Reading the interface of a minibinder for a DUF1566 protein

The binder covers a surface made of a short helix, neighbouring strands and several loops on a DUF1566 domain-containing protein from Histidinibacterium lentulum. The sequence shown may be just one domain of that protein.

Target sequence: MYTTPADAPGAPWNNGNTPGRVSTGRTSTVTGASNTAALLGIDSDSSAAGFQPHLAARTCGQLFVHEKSDWYVPATSELSVLYANATAIGGFTSGRYWTSTEQGQNDSRIVIFSDGGVSGWSKNAANNVRCVRKGYVPSCINPMHEDGAVIYNTWFNRLQYCDPYSGGDGWRSMDR

Starting binder, 63 residues in three helices: SNHLTPDERIVEAAVADARELIRGTGAPPMLAMKILSKELKADGRGDLVPAFERRFLRVFFGL

Predicted complex (target, then binder):
């Protein structure tokens, strides 16, 4: 996962007003790209329930940086990874950062960068925004590899292959 | 699975979310576990953290 070196302009989660606090159903804590895309989809369809500009989502969705346009507002767990690496990444304030994770009709989730706390905050409030994008997404983890990759696991003295449907880390022994 | 209790379903969903977080961000497994434990607390289910962490360690480390 990649991040911009500085915050985007701060924004409300919704259009900035109290009547714009409506449910969208975008509650994933790990798929910020899907959450952001769904909010921008609402913004592009005047017949959609909850049609309005989602200003935080637009801030990232309108970025064109490093010749990339797939920037999104991180979900809470994704933003917590940024918090854990905040010193190395740099450019964070100690304040509240929007996630793309909705908490309910009135609130969406923030991460507080002074302590990593997660809480709900009113959608019409302006908060800090940091944009991210996905890089390579491995099918297997520990170690990370793509689907069908083959490794020799020295702990078990076995050939293993990456099968993302096998559960856990996705690695599966070839010899039983 | 049809035989999981509602609490066990929440724990399994948290393990699946931790897997997706590791895949999407490259986070170390232990960091992802602690982050999802924090998400459970934020959801008012801090009572499930011990069961989640035990299950996570079994799935990812064979413990």
């Amino acid at each position: 996962m990649y991040t911009t070196p500085a915050d985007a302009p701060g924004a409300p989660w919704n259009n900035g007003n109290t009547p714009g606090r409506v449910s969208t159903g975008r509650t994933s804590t790990v798929t910020g790209a899907s959450n952001t895309a769904a909010l921008l989809g609402i913004d592009s369809d005047s017949s959609a329930a909850g049609f309005q500009p989602h200003l935080a989502a637009r801030t990232c969705g309108q970025l064109f940086v490093h010749e990339k346009s797939d920037w999104y507002v991180p979900a809470t767990s994704e933003l917590s990874v940024l918090y854990a690496n905040a010193t190395a990444i740099g450019g964070f304030t100690s304040g509240r950062y929007w996630t793309s994770t909705e908490q309910g009709q009135n609130d969406s989730r923030i991460v507080i960068f002074s302590d990593g706390g997660v809480s709900g905050w009113s959608k019409n409030a302006a908060n800090n925004v940091r944009c991210v994008r996905k890089g390579y997404v491995p099918s297997c983890i520990n170690p990370m590899h793509e689907d069908g990759a083959v490794i020799y696991n020295t702990w078990f003295n076995r050939l293993q292959y990456c099968d993302p449907y096998s559960g856990g880390d996705g690695w599966r022994s070839m010899d039983r | 699975s049809n035989h999981l209790t509602p609490d066990e379903r929440i724990v399994e969903a948290a393990v699946a979310d931790a897997r997706e977080l590791i895949r999407g961000t490259g986070a170390p497994p232990m960091l992802a576990m602690k982050i999802l434990s924090k998400e459970l607390k934020a959801d008012g289910r801090g009572d499930l953290v011990p069961a989640f962490e035990r299950r996570f360690l079994r799935v990812f480390f064979g413990l």

Every structure and outcome here is a computer prediction, and none comes from a laboratory measurement.

At the outset, binder helices 1 and 2 meet the target helix around S77, S80 and V81. Helix 2 also reaches the target's strand residues R109 and V118, while helices 1 and 3 touch its loops around I141 and G168. Each variant makes one swap in the reference, meaning the best design so far, and is compared with it.

1. Q: What does F60Q do in binder helix 3? A: Predicted binding is unchanged. F60 lies against the target's I141 and G168, whereas the polar glutamine only grazes target Y165. The binder moves, its I22 leaves target I141, and its R23 loses a hydrogen bond to the backbone of target P138. The contacts do not explain why these losses cost so little. The starting design remains the reference.

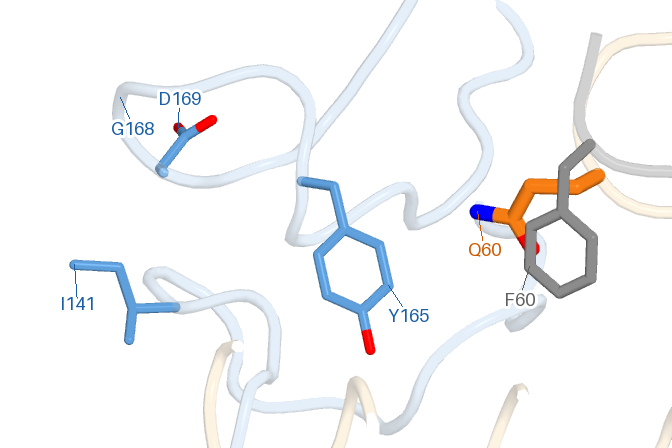
F60Q near target I141, Y165, G168 and D169, with the old side chain gray, the new one orange and the target's residues blue. In every panel, a dashed line is a polar contact in that particular model; some don't hold up in repeat predictions, and the text doesn't count them.

2. Q: How does L21V fare in helix 1? A: It underperforms in silico by a wide margin. Leucine rests on the target helix at S77, E78 and V81, but the shorter valine touches target V30 instead. Binder K38, E39 and F60 also lose contacts with target S80, T29 and G168, respectively. Leucine's reach and shape seem to help seat the whole binder, and L21 stays.

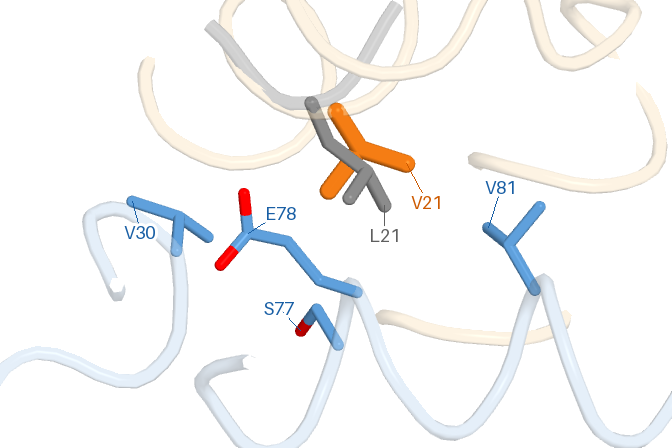
L21V with target V30, S77, E78 and V81.

3. Q: What follows from L31V in helix 2? A: Predicted affinity is much lower. Leucine reaches the small, nonpolar A84 of the target, while valine makes no lasting contact. Binder K38 loses its hydrogen bond to target S80, and new contacts from binder R23 and F60 to target I141 and N142 do not compensate. Valine may be too short here, and it is also less suited to helices. The swap is dropped.

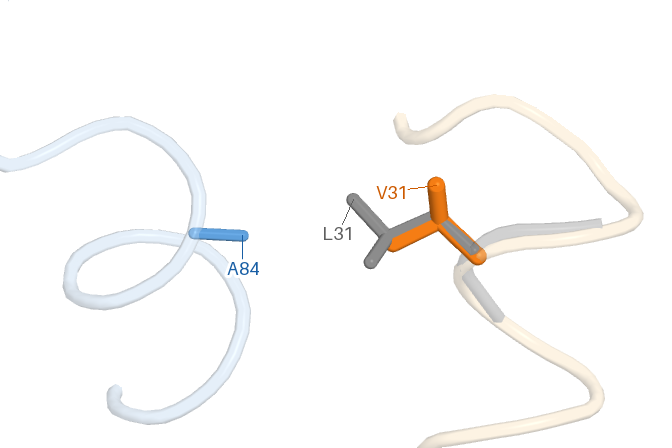
L31V beside target A84.

4. Q: What is the effect of A42Y in helix 2? A: Predicted binding is improved. Alanine touches only the target's V118. Tyrosine keeps that contact, spreads across target Q103, R109 and S119, and forms hydrogen bonds with Q103 and the backbone of G120. A broad ring with a polar tip probably suits this partly polar surface, although binder E39 gives up its hydrogen bond to the backbone of target S77. A42Y becomes part of the reference.

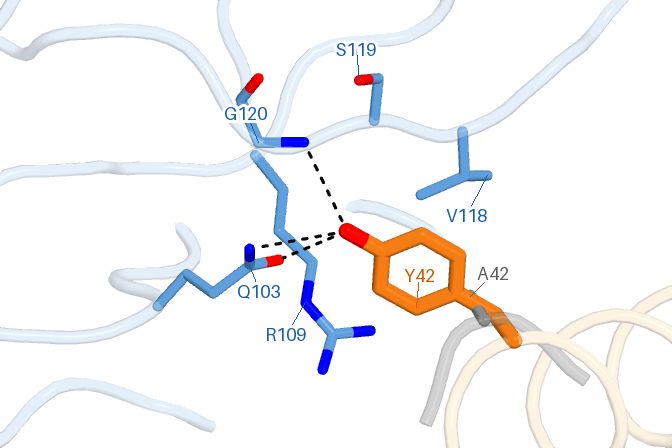
A42Y with target Q103, R109 and V118 to G120.

5. Q: What happens with F61Y in helix 3? A: The swap is predicted to be harmless, with no benefit either. Phenylalanine only brushes the target's N142 and W155, and tyrosine finds no consistent partner. The position appears too peripheral for an added hydroxyl to matter, so the reference keeps F61.

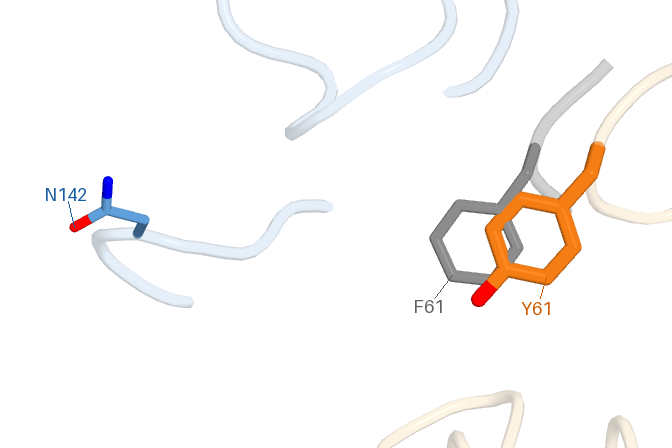
F61Y near target N142.

6. Q: How does L21I compare in helix 1? A: This variant is less likely to bind, by the model, though the drop is smaller than with valine. Isoleucine retains the target's S77 and E78 and picks up V30, but misses V81. Both isoleucine and valine branch close to the backbone and both lose V81, which suggests that shape matters as well as size. Leucine is retained.

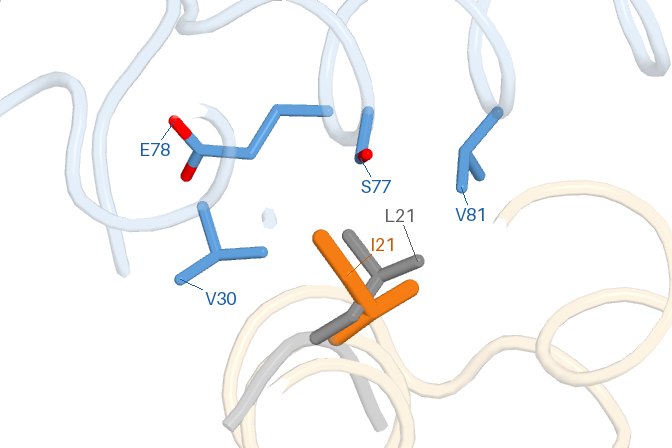
L21I with target V30, S77, E78 and V81.

7. Q: What does F60L do in helix 3? A: Predicted affinity is about the same. In the current reference, F60 contacts the target's I141, G168 and D169, and its backbone forms a hydrogen bond with N142. Leucine keeps only the I141 contact. Together with the glutamine variant, this suggests that the aromatic ring is dispensable. The reference does not change.

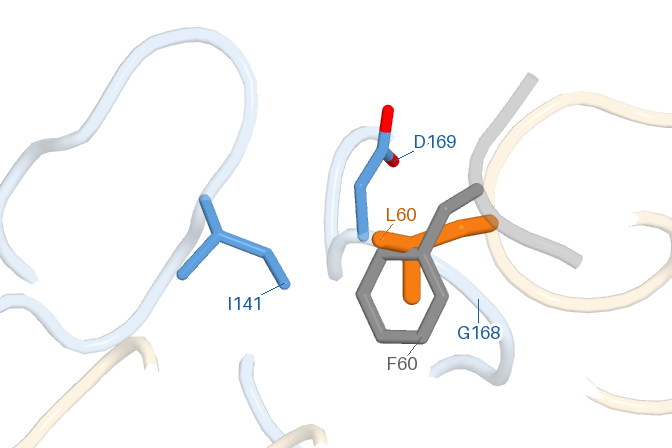
F60L with target I141, G168 and D169.

8. Q: What comes of A27H, in the loop between helices 1 and 2? A: It is predicted to be very harmful. Alanine's methyl group sits against the target's V81. With histidine, the model cannot place the binder reliably, so no new contacts can be described. A bulky, polar ring may simply not fit where the loop approaches the target helix. A27 stays.

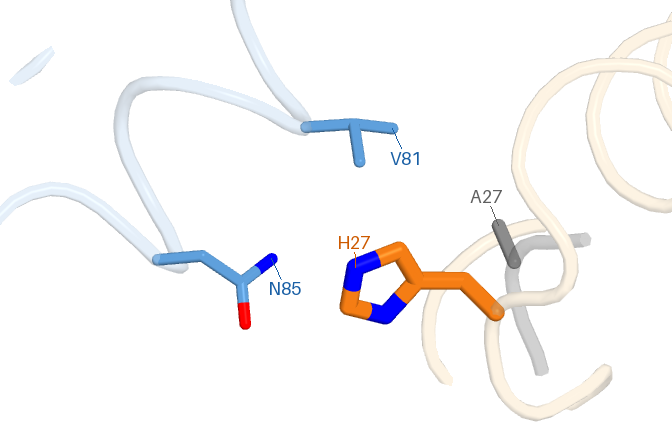
A27H near target V81 and N85.

9. Q: How does E39I fare in helix 2? A: It outperforms the reference in silico. Glutamate touches the target's T29 and T76, donates its negative charge to a salt bridge with R109 and forms a hydrogen bond with S77. Isoleucine gives up those polar bonds and nestles against T29, T76 and S77. Binder K38 gains contact with target V118, while binder T25 loses target E78. Covering the threonines with a nonpolar group may be worth more than holding a charge there, especially as binder D43 still pairs with R109. The reference now carries A42Y+E39I.

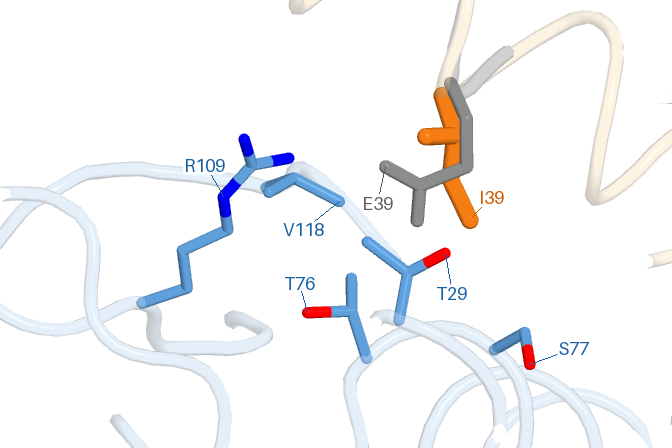
E39I with target T29, T76, S77, R109 and V118.

10. Q: What is the result of L21E in helix 1? A: Predicted binding is sharply reduced. Leucine's contacts with the target's S77, E78 and V81 give way to a complex too uncertain to interpret. Glutamate would bring a negative charge close to E78 and the nonpolar V81, a plausible mismatch. As with valine and isoleucine, leucine's fit seems hard to reproduce, and it is kept.

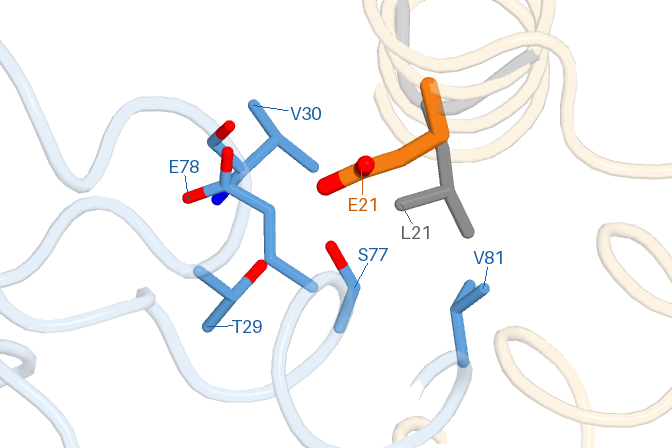
L21E, with the variant laid onto the earlier design's pose, near target T29, V30, S77, E78 and V81.

11. Q: What does R23K do in helix 1? A: Predicted binding holds level. Arginine lies along the target's V137 and I141 and forms a hydrogen bond with the backbone of P138. Lysine lacks that bond but rests against S139 and I141. Another long, positively charged side chain appears able to serve this loop. With nothing gained, R23 remains.

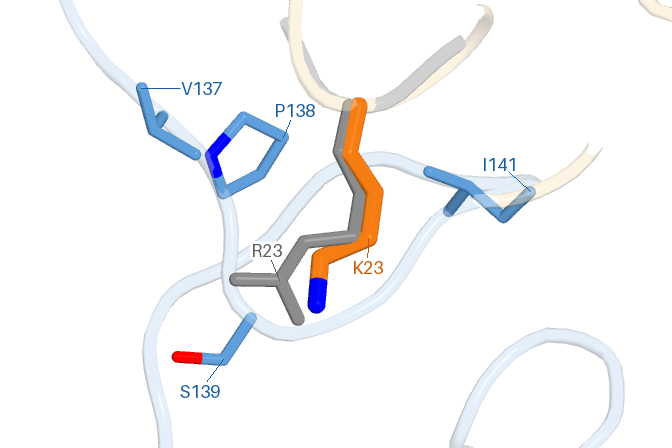
R23K with target V137, P138, S139 and I141.

12. Q: How does I35V compare in helix 2? A: The variant is about as likely to bind as the reference, by the model. Isoleucine covers the target's S77, S80 and V81, and valine keeps the serines but not V81. Binder T25 also trades target V81 for E78. A slightly smaller branched, nonpolar side chain seems sufficient, but the reference keeps I35.

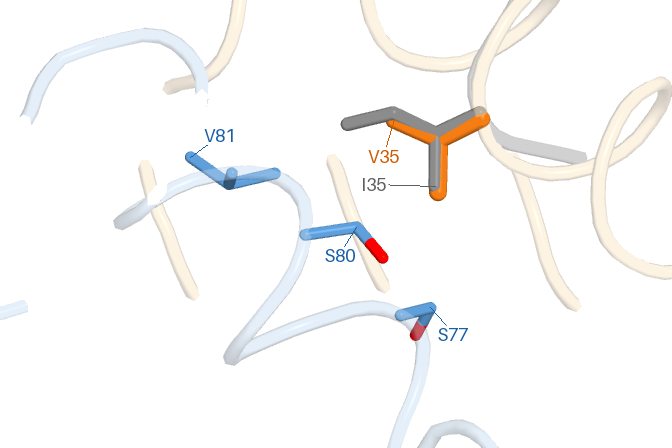
I35V with target S77, S80 and V81.

13. Q: What follows from V59A in helix 3? A: Predicted affinity is essentially unchanged. Valine touches the target's G168, while alanine has no persistent contact. This small patch of burial probably contributes little, and the swap is not adopted.

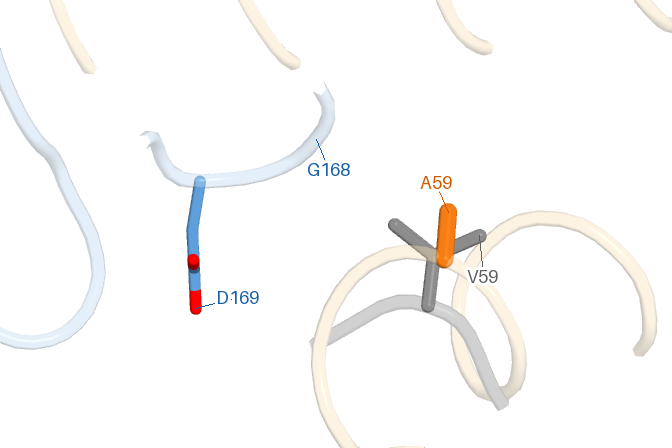
V59A near target G168 and D169.

14. Q: What is the effect of I35S in helix 2? A: The variant is far less likely to bind, by the model. Where isoleucine covers the target's S77, S80 and V81, serine merely skims S80 and V81. Binder T25 gains target E78, without rescuing the design. Since valine is tolerated, the position seems to need some nonpolar bulk, which the small, polar serine lacks. I35 stays.

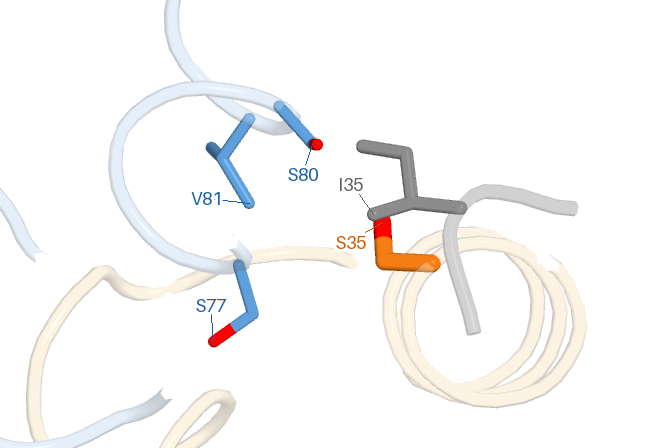
I35S with target S77, S80 and V81.

15. Q: What happens with G24Y in helix 1? A: It performs on a par with the reference in silico. Glycine hardly meets the target's M1, whereas tyrosine reaches V30, T31, K134 and V137, and binder T25 gains target E78. The contacts leave the lack of benefit unexplained, a reminder that touching more of the target need not improve a prediction. G24 is retained.

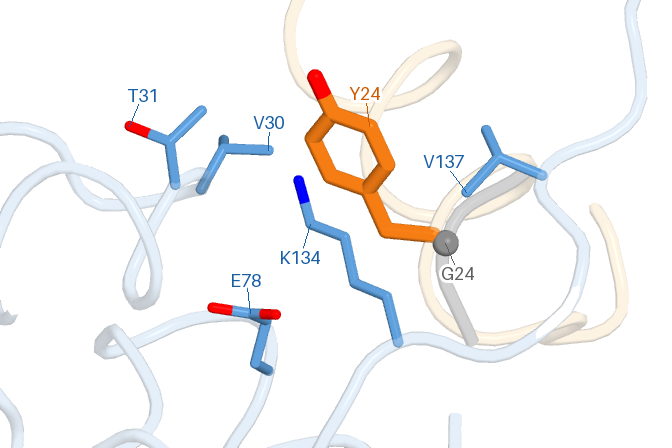
G24Y with target V30, T31, E78, K134 and V137.

16. Q: How does D17M fare in helix 1? A: Predicted affinity is far lower. Both aspartate and methionine touch the target's V30, but the binder settles differently after the swap. Its R19 loses a hydrogen bond to the backbone of target G168, and its I22 and R23 lose target I141 and V137, respectively. The longer, uncharged side chain may unseat helix 1, although the local contact does not show how. The reference keeps D17.

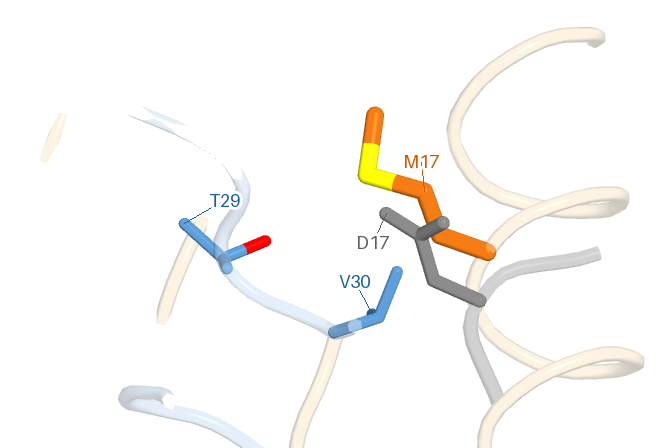
D17M near target T29 and V30.

17. Q: What does R23N do in helix 1? A: It underperforms badly in silico. Arginine's contacts with the target's V137, P138 and I141 disappear, and asparagine forms a hydrogen bond with target S44 in a repositioned complex. Binder R19 and V59 lose target G168, and binder I22 loses target I141. Given that lysine is tolerated, length, positive charge or both probably hold this part of the binder in place. The swap is discarded.

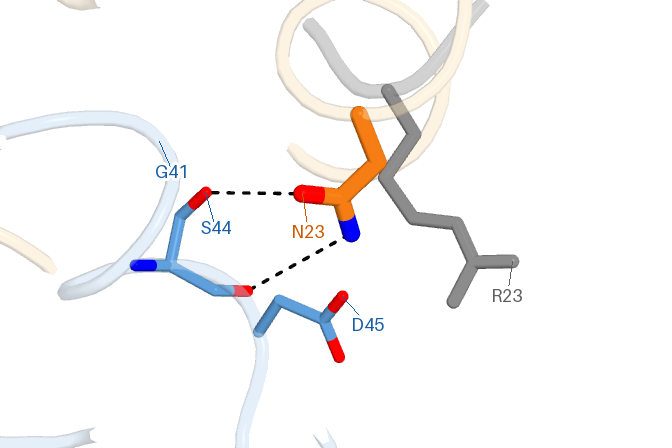
R23N, with the old binder laid onto the new pose, near target G41, S44 and D45.

18. Q: How does V59L compare in helix 3? A: Predicted binding is much the same. Valine rests against the target's G168, and the larger leucine makes only glancing contact with it. Neither shrinking nor enlarging this side chain makes a clear difference, so it probably plays a minor role. V59 remains.

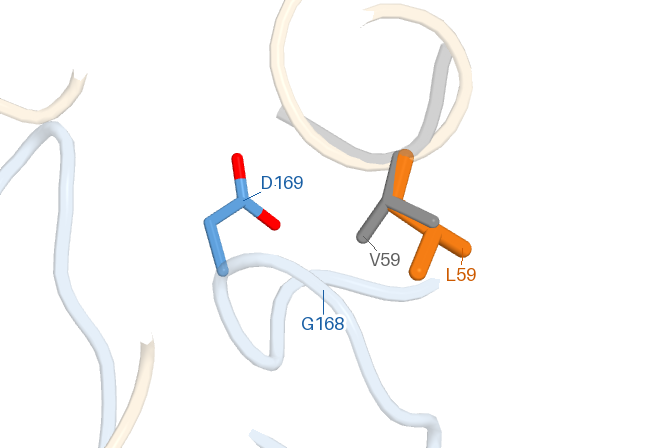
V59L near target G168 and D169.

The best design overall is A42Y+E39I. It far outperforms the starting binder in silico, and the model is confident of its interface.

Final binder sequence: SNHLTPDERIVEAAVADARELIRGTGAPPMLAMKILSKILKYDGRGDLVPAFERRFLRVFFGL

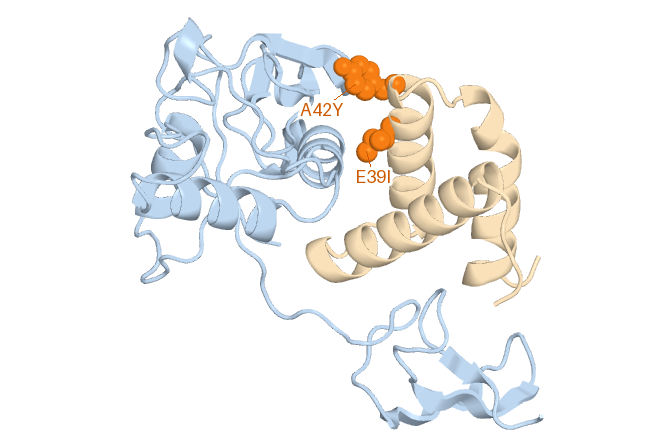
The whole final complex, with the target pale blue, the binder pale orange and the side chains that differ from the start shown as orange spheres.

What does this target want from a binder? Against the target helix from S77 to A84, the predictions favor well-fitted nonpolar side chains: leucine at binder positions 21 and 31, a small alanine at 27, and isoleucine or valine at 35. Further along helix 2, they favor isoleucine at 39 against target T29, T76 and S77, and tyrosine at 42, which combines burial with hydrogen bonds around target Q103 and G120.

In helix 1, the predictions also favor aspartate over methionine at 17, and a long, positive side chain at 23 for the target loop from V137 to I141. Binder R19, K38 and D43 supply modelled polar bonds, but their importance is untested. Binder positions 24, 59, 60 and 61 tolerate the swaps tried without gaining from them.

The predictions argue against early branching or a negative charge at binder position 21, a bulky ring at 27, valine at 31, and short polar side chains at 23 and 35.